Interviewer: The target is a bacterial HTH cro/C1-type domain-containing protein: MPEENQVEVSSGNVFADLGLSNPEERLLKAELVRKISEIITNLNLTQVQAAEILGIDQPKVSLLIRGRLSGFSTDRLMDYLNKLGSDVEITVKPKPENRKFAQIIVV

The starting nanobody, numbered sequentially along its chain, is: EVQLVESGGGVVQPGGSLRLSCAASGFTIGSYIMYWYRQAAGIERELIASIFRSGSTNYADSVKGRFTISRDNSENTMYLQMNSLRAEDTGLYYCVKPLERGGRYYGYRGVWGQGTLVTVSS

A model of the two together, with the target as the first chain:
Amino acid sequence: MPEENQVEVSSGNVFADLGLSNPEERLLKAELVRKISEIITNLNLTQVQAAEILGIDQPKVSLLIRGRLSGFSTDRLMDYLNKLGSDVEITVKPKPENRKFAQIIVV
Amino acid sequence: EVQLVESGGGVVQPGGSLRLSCAASGFTIGSYIMYWYRQAAGIERELIASIFRSGSTNYADSVKGRFTISRDNSENTMYLQMNSLRAEDTGLYYCVKPLERGGRYYGYRGVWGQGTLVTVSS
Repeated sequence: MPEENQVEVSSGNVFADLGLSNPEERLLKAELVRKISEIITNLNLTQVQAAEILGIDQPKVSLLIRGRLSGFSTDRLMDYLNKLGSDVEITVKPKPENRKFAQIIVV
Repeated sequence: EVQLVESGGGVVQPGGSLRLSCAASGFTIGSYIMYWYRQAAGIERELIASIFRSGSTNYADSVKGRFTISRDNSENTMYLQMNSLRAEDTGLYYCVKPLERGGRYYGYRGVWGQGTLVTVSS
């Protein structure tokens, strides 16, 4: 059977482009961590101080900030945002007609 | 019951100094992270200073070098020494004990005092 000709197109998700497992979950976690890291920087917190606020040890803060996210659930990451003084608002919208699949997007 | 009462606010000229106090009751102040927040009219609350259980401190860039957070565990009181005050420092100042649940602190969630007003005007 003939295969369809396909143009290689970036998915917009670096984890999918690298062939990693659970690429959409990985992207969501990375975006949440980016916001967590930005708040820690803006508050001028050391990793030890951030650890106290987050209720984890300093080595886990280091893993978090370096993007080693396999040990962190999305729930836990949103809880960290709360502990750092940020609300997490979740808005549910219909999928746009021009997109094949619904997504979870961090804005 | 946990209560926080701020005092020491007032009117001061630019370049002046004020010392705010936060008297705590119902808990031991040194056993928790404690915060100072401020809020100017029409602006979101700003975390400006933190004192950690170890005694280490952290400051927002807007106040670093001018404000000093401290505590006196024997008086169960936290302080904010404010020097070199500017018009932009005008606002309500709150001390905050964060909520602790399951051994974790919840940032701005917690017990807030009613606030003490600081006005910096020429």

Designer: All structures and outcomes here are model predictions, untested by experiment.

Interviewer: What does R109Q do in the binder's CDR3?

Designer: R109 has no lasting contact with the target. The swap is disfavored by the calculation, so the starting design stays. The variant cannot be placed reliably on the target, and the contacts do not explain why.

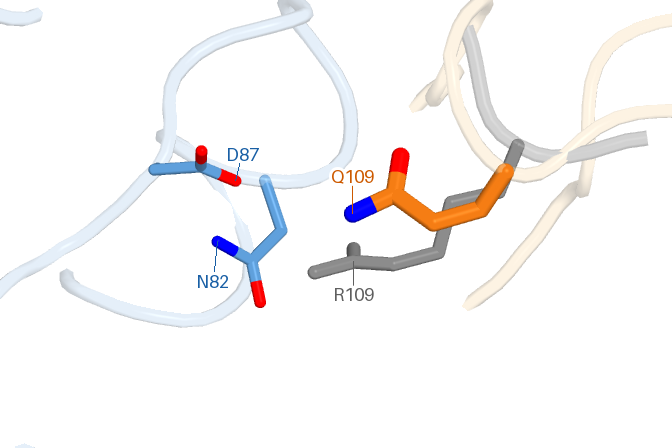
R109Q is overlaid on the earlier pose near target N82 and D87, with the old side chain gray, the new one orange and target residues blue. Dashes in these pictures mark polar contacts in a single prediction; the text counts only contacts that most of the models share.

Interviewer: What about I33V/Y105P/R109E?

Designer: I33 in CDR1 rests against target E52 and I53, Y105 in CDR3 meets target E52, and R109 is unengaged. The variant comes out about level and is not kept. V33 retains only E52, while P105 and E109 have no steady partner. The pose shifts, and binder E100 gains a salt bridge to target K83 while binder N58 and Y106 lose contacts, so gains may offset losses.

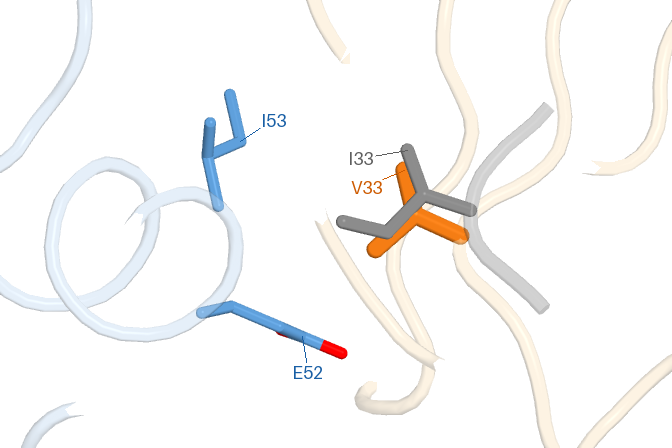
I33V is shown with target E52 and I53.

Interviewer: How does N58A fare in CDR2?

Designer: N58 lies against target L45 and hydrogen-bonds to target Q49 and the N44 backbone. Alanine outperforms it in silico, making this the current lead. A58 only grazes target L43, N44, L45 and Q49, but binder F52 now reaches L45, and binder D61 forms a backbone hydrogen bond with target N42. A smaller side chain probably lets its neighbors settle closer.

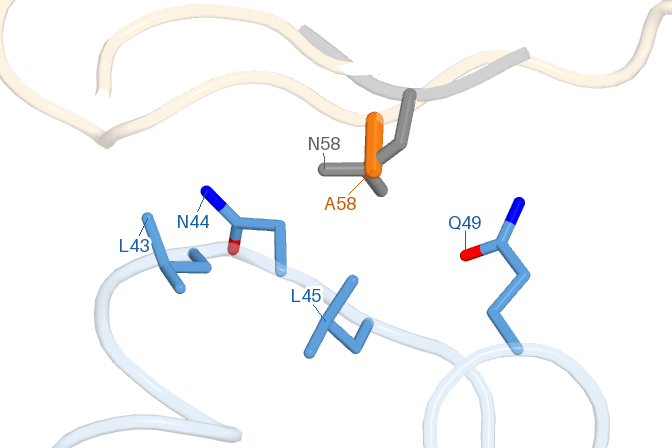
N58A is shown with target L43, N44, L45 and Q49.

Interviewer: And I33D?

Designer: I33 sits against E52 and I53 on a target helix. The calculation strongly disfavors this swap, and no dependable pose emerges. Aspartate would put a negative charge beside E52 and remove nonpolar surface, which the earlier valine partly preserves.

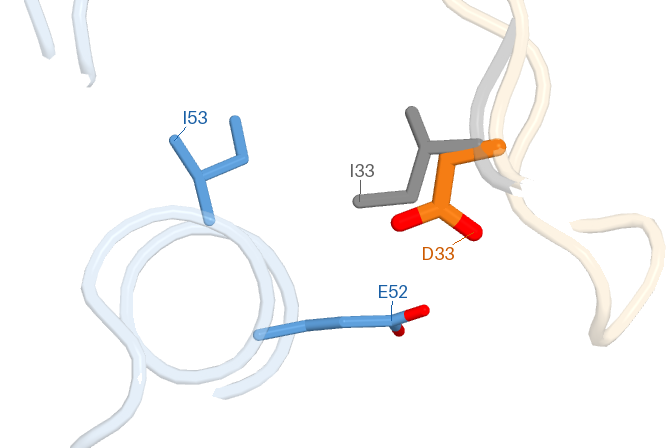
I33D is overlaid on the earlier pose beside target E52 and I53.

Interviewer: What happens with T57N/A58N?

Designer: In CDR2, the T57 backbone hydrogen-bonds to target Q49, while A58 skims the surface. The pair underperforms the current lead in silico. N58 makes hydrogen bonds again, but N57 hardly reaches Q49, and binder L47, Y59 and D61 lose contacts with target L43, N44 and N42, respectively. Asparagine at 58 may bond at its neighbors' expense, though the two swaps are not separated here.

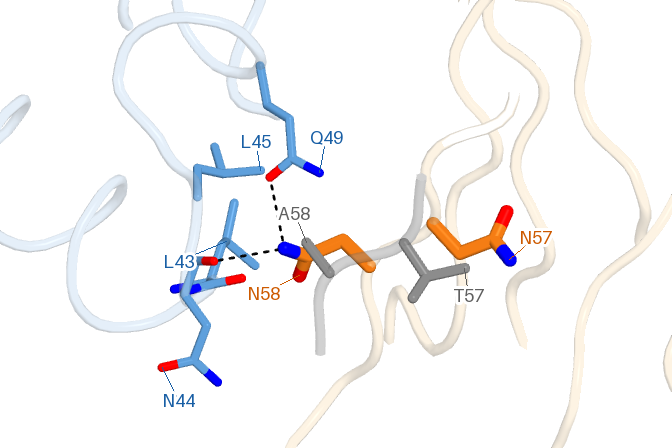
T57N/A58N is shown with target L43, N44, L45 and Q49.

Interviewer: What does R104D do in CDR3?

Designer: In the current lead, R104 only brushes target D79. The variant underperforms by a wide margin in silico and has no reliable pose. Repulsion is a plausible cause, since the swap puts one carboxylate near another.

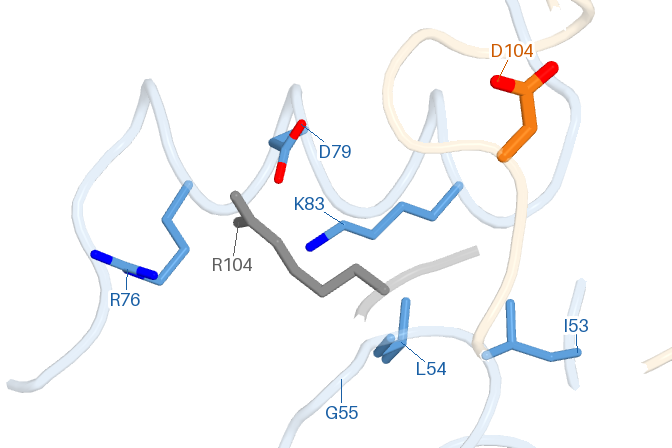
R104D is overlaid on the earlier pose, with target residues including R76, D79 and K83.

Interviewer: And F52N in CDR2?

Designer: The F52 ring spans target L45, Q49, E52 and I53. Replacing it is heavily disfavored by the calculation, and the binder's placement becomes uncertain. Small, polar asparagine probably cannot cover that patch as a broad hydrophobic ring does.

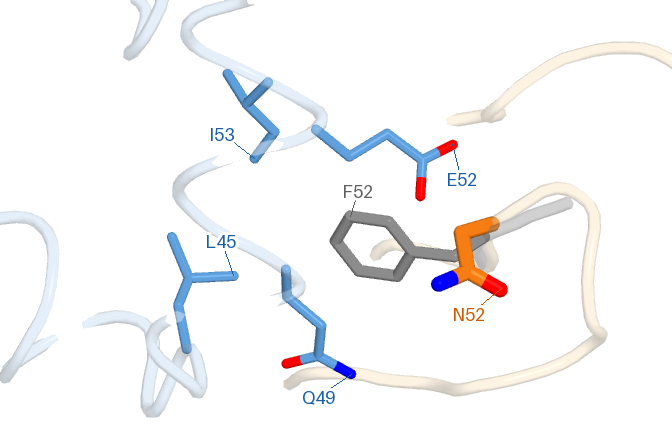
F52N is overlaid on the earlier pose beside target L45, Q49, E52 and I53.

Interviewer: How about A58N/P98G/E100I?

Designer: A58 makes glancing contact, while P98 and E100 in CDR3 have no stable partners. This combination greatly underperforms in silico, leaving no trustworthy pose. Asparagine is already the less favored choice at 58, and glycine may loosen the loop, but no single swap can be assigned the loss.

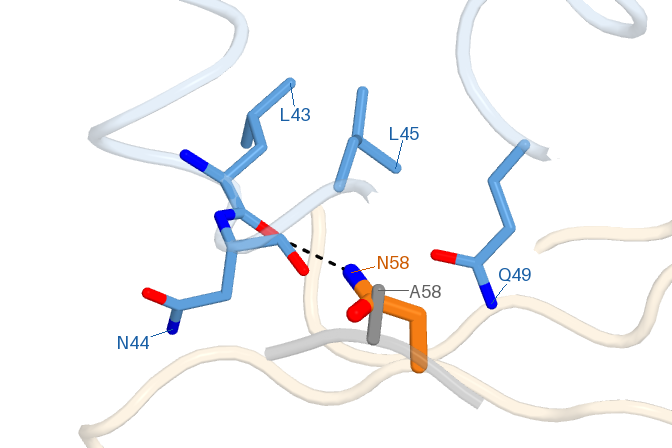
A58N is shown with target L43, N44, L45 and Q49.

Interviewer: What comes of Y108F?

Designer: Y108 in CDR3 has no persistent target contact in the current lead. The calculation sees little difference, so tyrosine stays. F108 leans on target G85, a contact that apparently adds little.

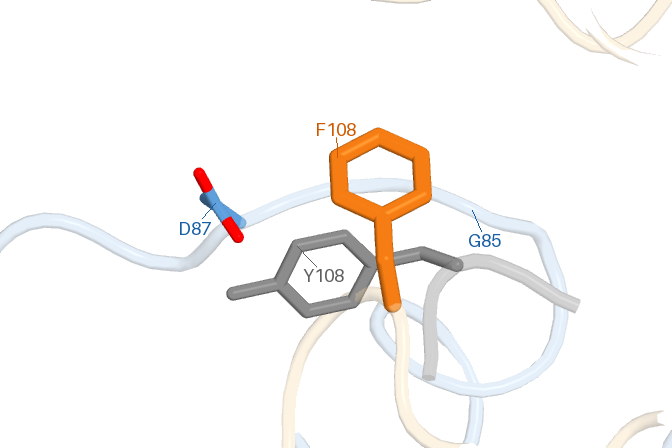
Y108F is shown with target G85 and D87.

Interviewer: And P98Y?

Designer: P98 makes no steady contact with the target. Tyrosine is favored by the calculation and joins N58A in the current lead. Y98 lies against target I53 and K83 and hydrogen-bonds to the I53 backbone, although binder D61 loses its backbone bond to target N42. The ring likely fills space that proline cannot reach, while supplying a polar anchor.

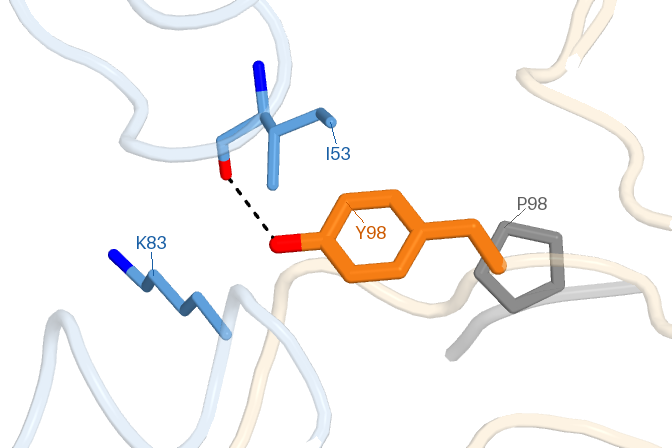
P98Y is shown with target I53 and K83.

Interviewer: What about L99D/R109Y?

Designer: Neither CDR3 residue consistently engages the target beforehand. Together the swaps outperform the current lead in silico, and both carry forward. Y109 hydrogen-bonds to target D79 and rests on target N82 and K83. Binder E100 now meets target G55 and makes a backbone hydrogen bond with K83. D99 remains unengaged, so tyrosine looks the likelier contributor, but neither swap is isolated.

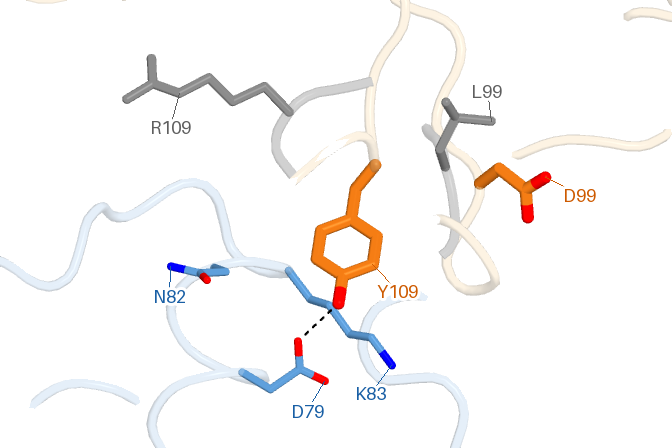
L99D/R109Y is shown near target D79, N82 and K83, with the old binder overlaid on the new pose.

Interviewer: How does S31D fare in CDR1?

Designer: S31 has no regular target partner. The result is essentially unchanged in silico, and serine stays. D31 finds no partner either, so its charge probably sits too far away to matter.

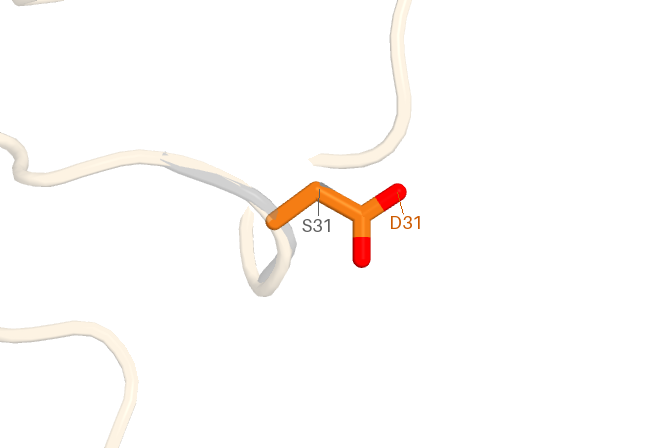
S31D is shown with no target residue close enough to draw.

Interviewer: What happens with Y35F/E100S/G102D?

Designer: Y35 in CDR1 just reaches target I53, E100 contacts target G55 and K83, and G102 in CDR3 is unengaged. The calculation favors this variant, which becomes the current lead. F35 settles against I53, S100 makes only light contacts, and D102 has no steady ones.

Binder D61 regains its backbone bond to target N42 and nestles against it. Meanwhile, binder R53 loses its packing and backbone bond with target E52, and binder E44 approaches the like-charged target D87. Better nonpolar packing and less crowding may outweigh those costs, but the credit belongs to the three swaps together.

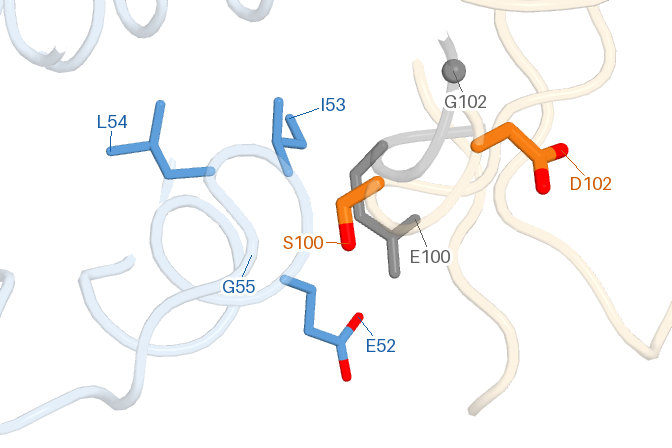
E100S/G102D is shown with target E52, I53, L54 and G55.

Interviewer: And S100Y?

Designer: S100 lightly touches the target from E52 through G55, and at K83. Tyrosine underperforms in silico and is dropped. Y100 presses against K83 and hydrogen-bonds to it, and binder R53 again rests on E52. However, binder D61 and R104 lose their packing against target N42 and N82, respectively. The bulky ring may gain local contacts while disturbing the wider fit.

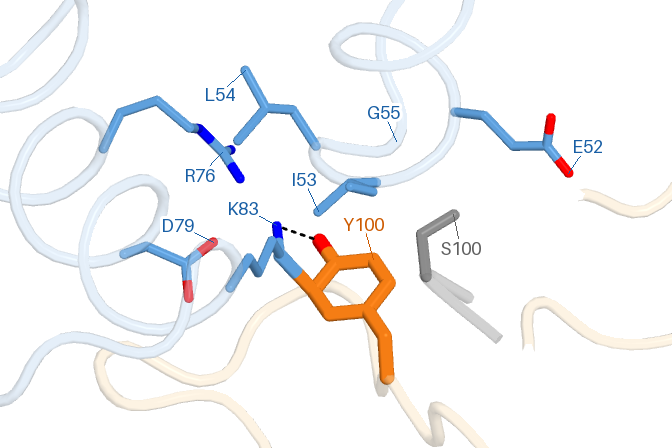
S100Y is shown with target residues including E52, G55 and K83.

Interviewer: What does A58I do?

Designer: A58 grazes target L43, N44, L45 and Q49. Isoleucine is sharply disfavored by the calculation, with no convincing pose. Since polar asparagine and nonpolar isoleucine both trail alanine, limited room is the likely explanation.

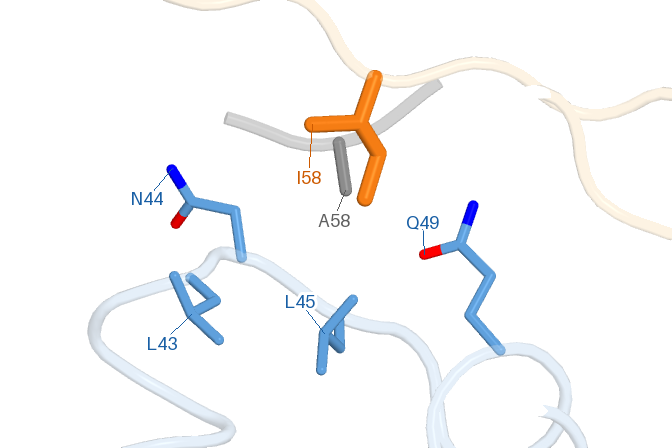
A58I is shown with target L43, N44, L45 and Q49.

Interviewer: How about F35M/Y98G?

Designer: Both rings lie against target I53, and Y98 also hydrogen-bonds to its backbone. The variant underperforms severely in silico and cannot be positioned with confidence. Losing both rings probably dismantles the packing around I53, though each swap's share is unknown.

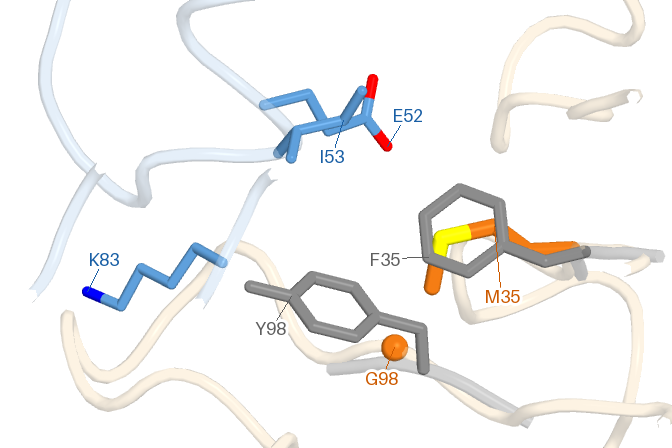
F35M/Y98G is shown with target E52, I53 and K83.

Interviewer: Which design comes out best overall?

Designer: The one carrying Y35F/N58A/P98Y/L99D/E100S/G102D/R109Y far outperforms the start in silico and has a confidently predicted interface. Its sequence is: EVQLVESGGGVVQPGGSLRLSCAASGFTIGSYIMFWYRQAAGIERELIASIFRSGSTAYADSVKGRFTISRDNSENTMYLQMNSLRAEDTGLYYCVKYDSRDGRYYGYYGVWGQGTLVTVSS

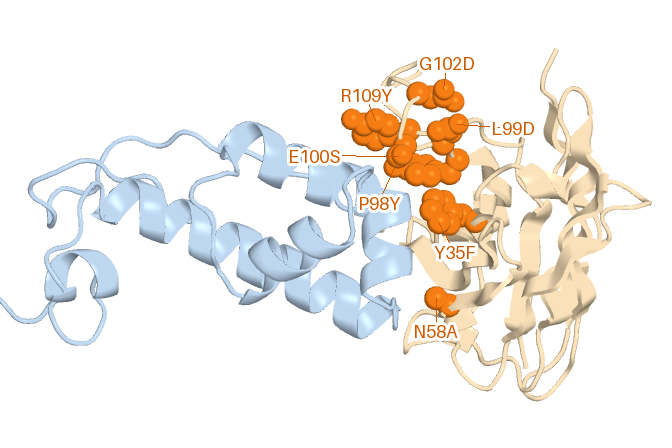
The final complex has the target in pale blue and the binder in pale orange, with side chains that differ from the start as orange spheres.

Interviewer: What does this target want from a binder?

Designer: The predictions favor hydrophobic and aromatic side chains around the target helix bearing Q49, E52 and I53. Binder I33, F35, F52 and Y98 supply them, with Y98 also bonding to the target backbone and binder R53 forming a salt bridge to E52. At the target helix bearing D79, N82 and K83, they favor a positive residue at binder 104 and, alongside L99D, a tyrosine at 109.

Binder 58 is best kept small, which appears to help binder T57, Y59 and D61 hydrogen-bond to target Q49, N44 and N42, respectively. At binder 100, serine is preferred to tyrosine. The predictions argue against bulk at either site, against aspartate at binder 33 or 104 near the target's acidic residues, and against stripping away the rings around target I53.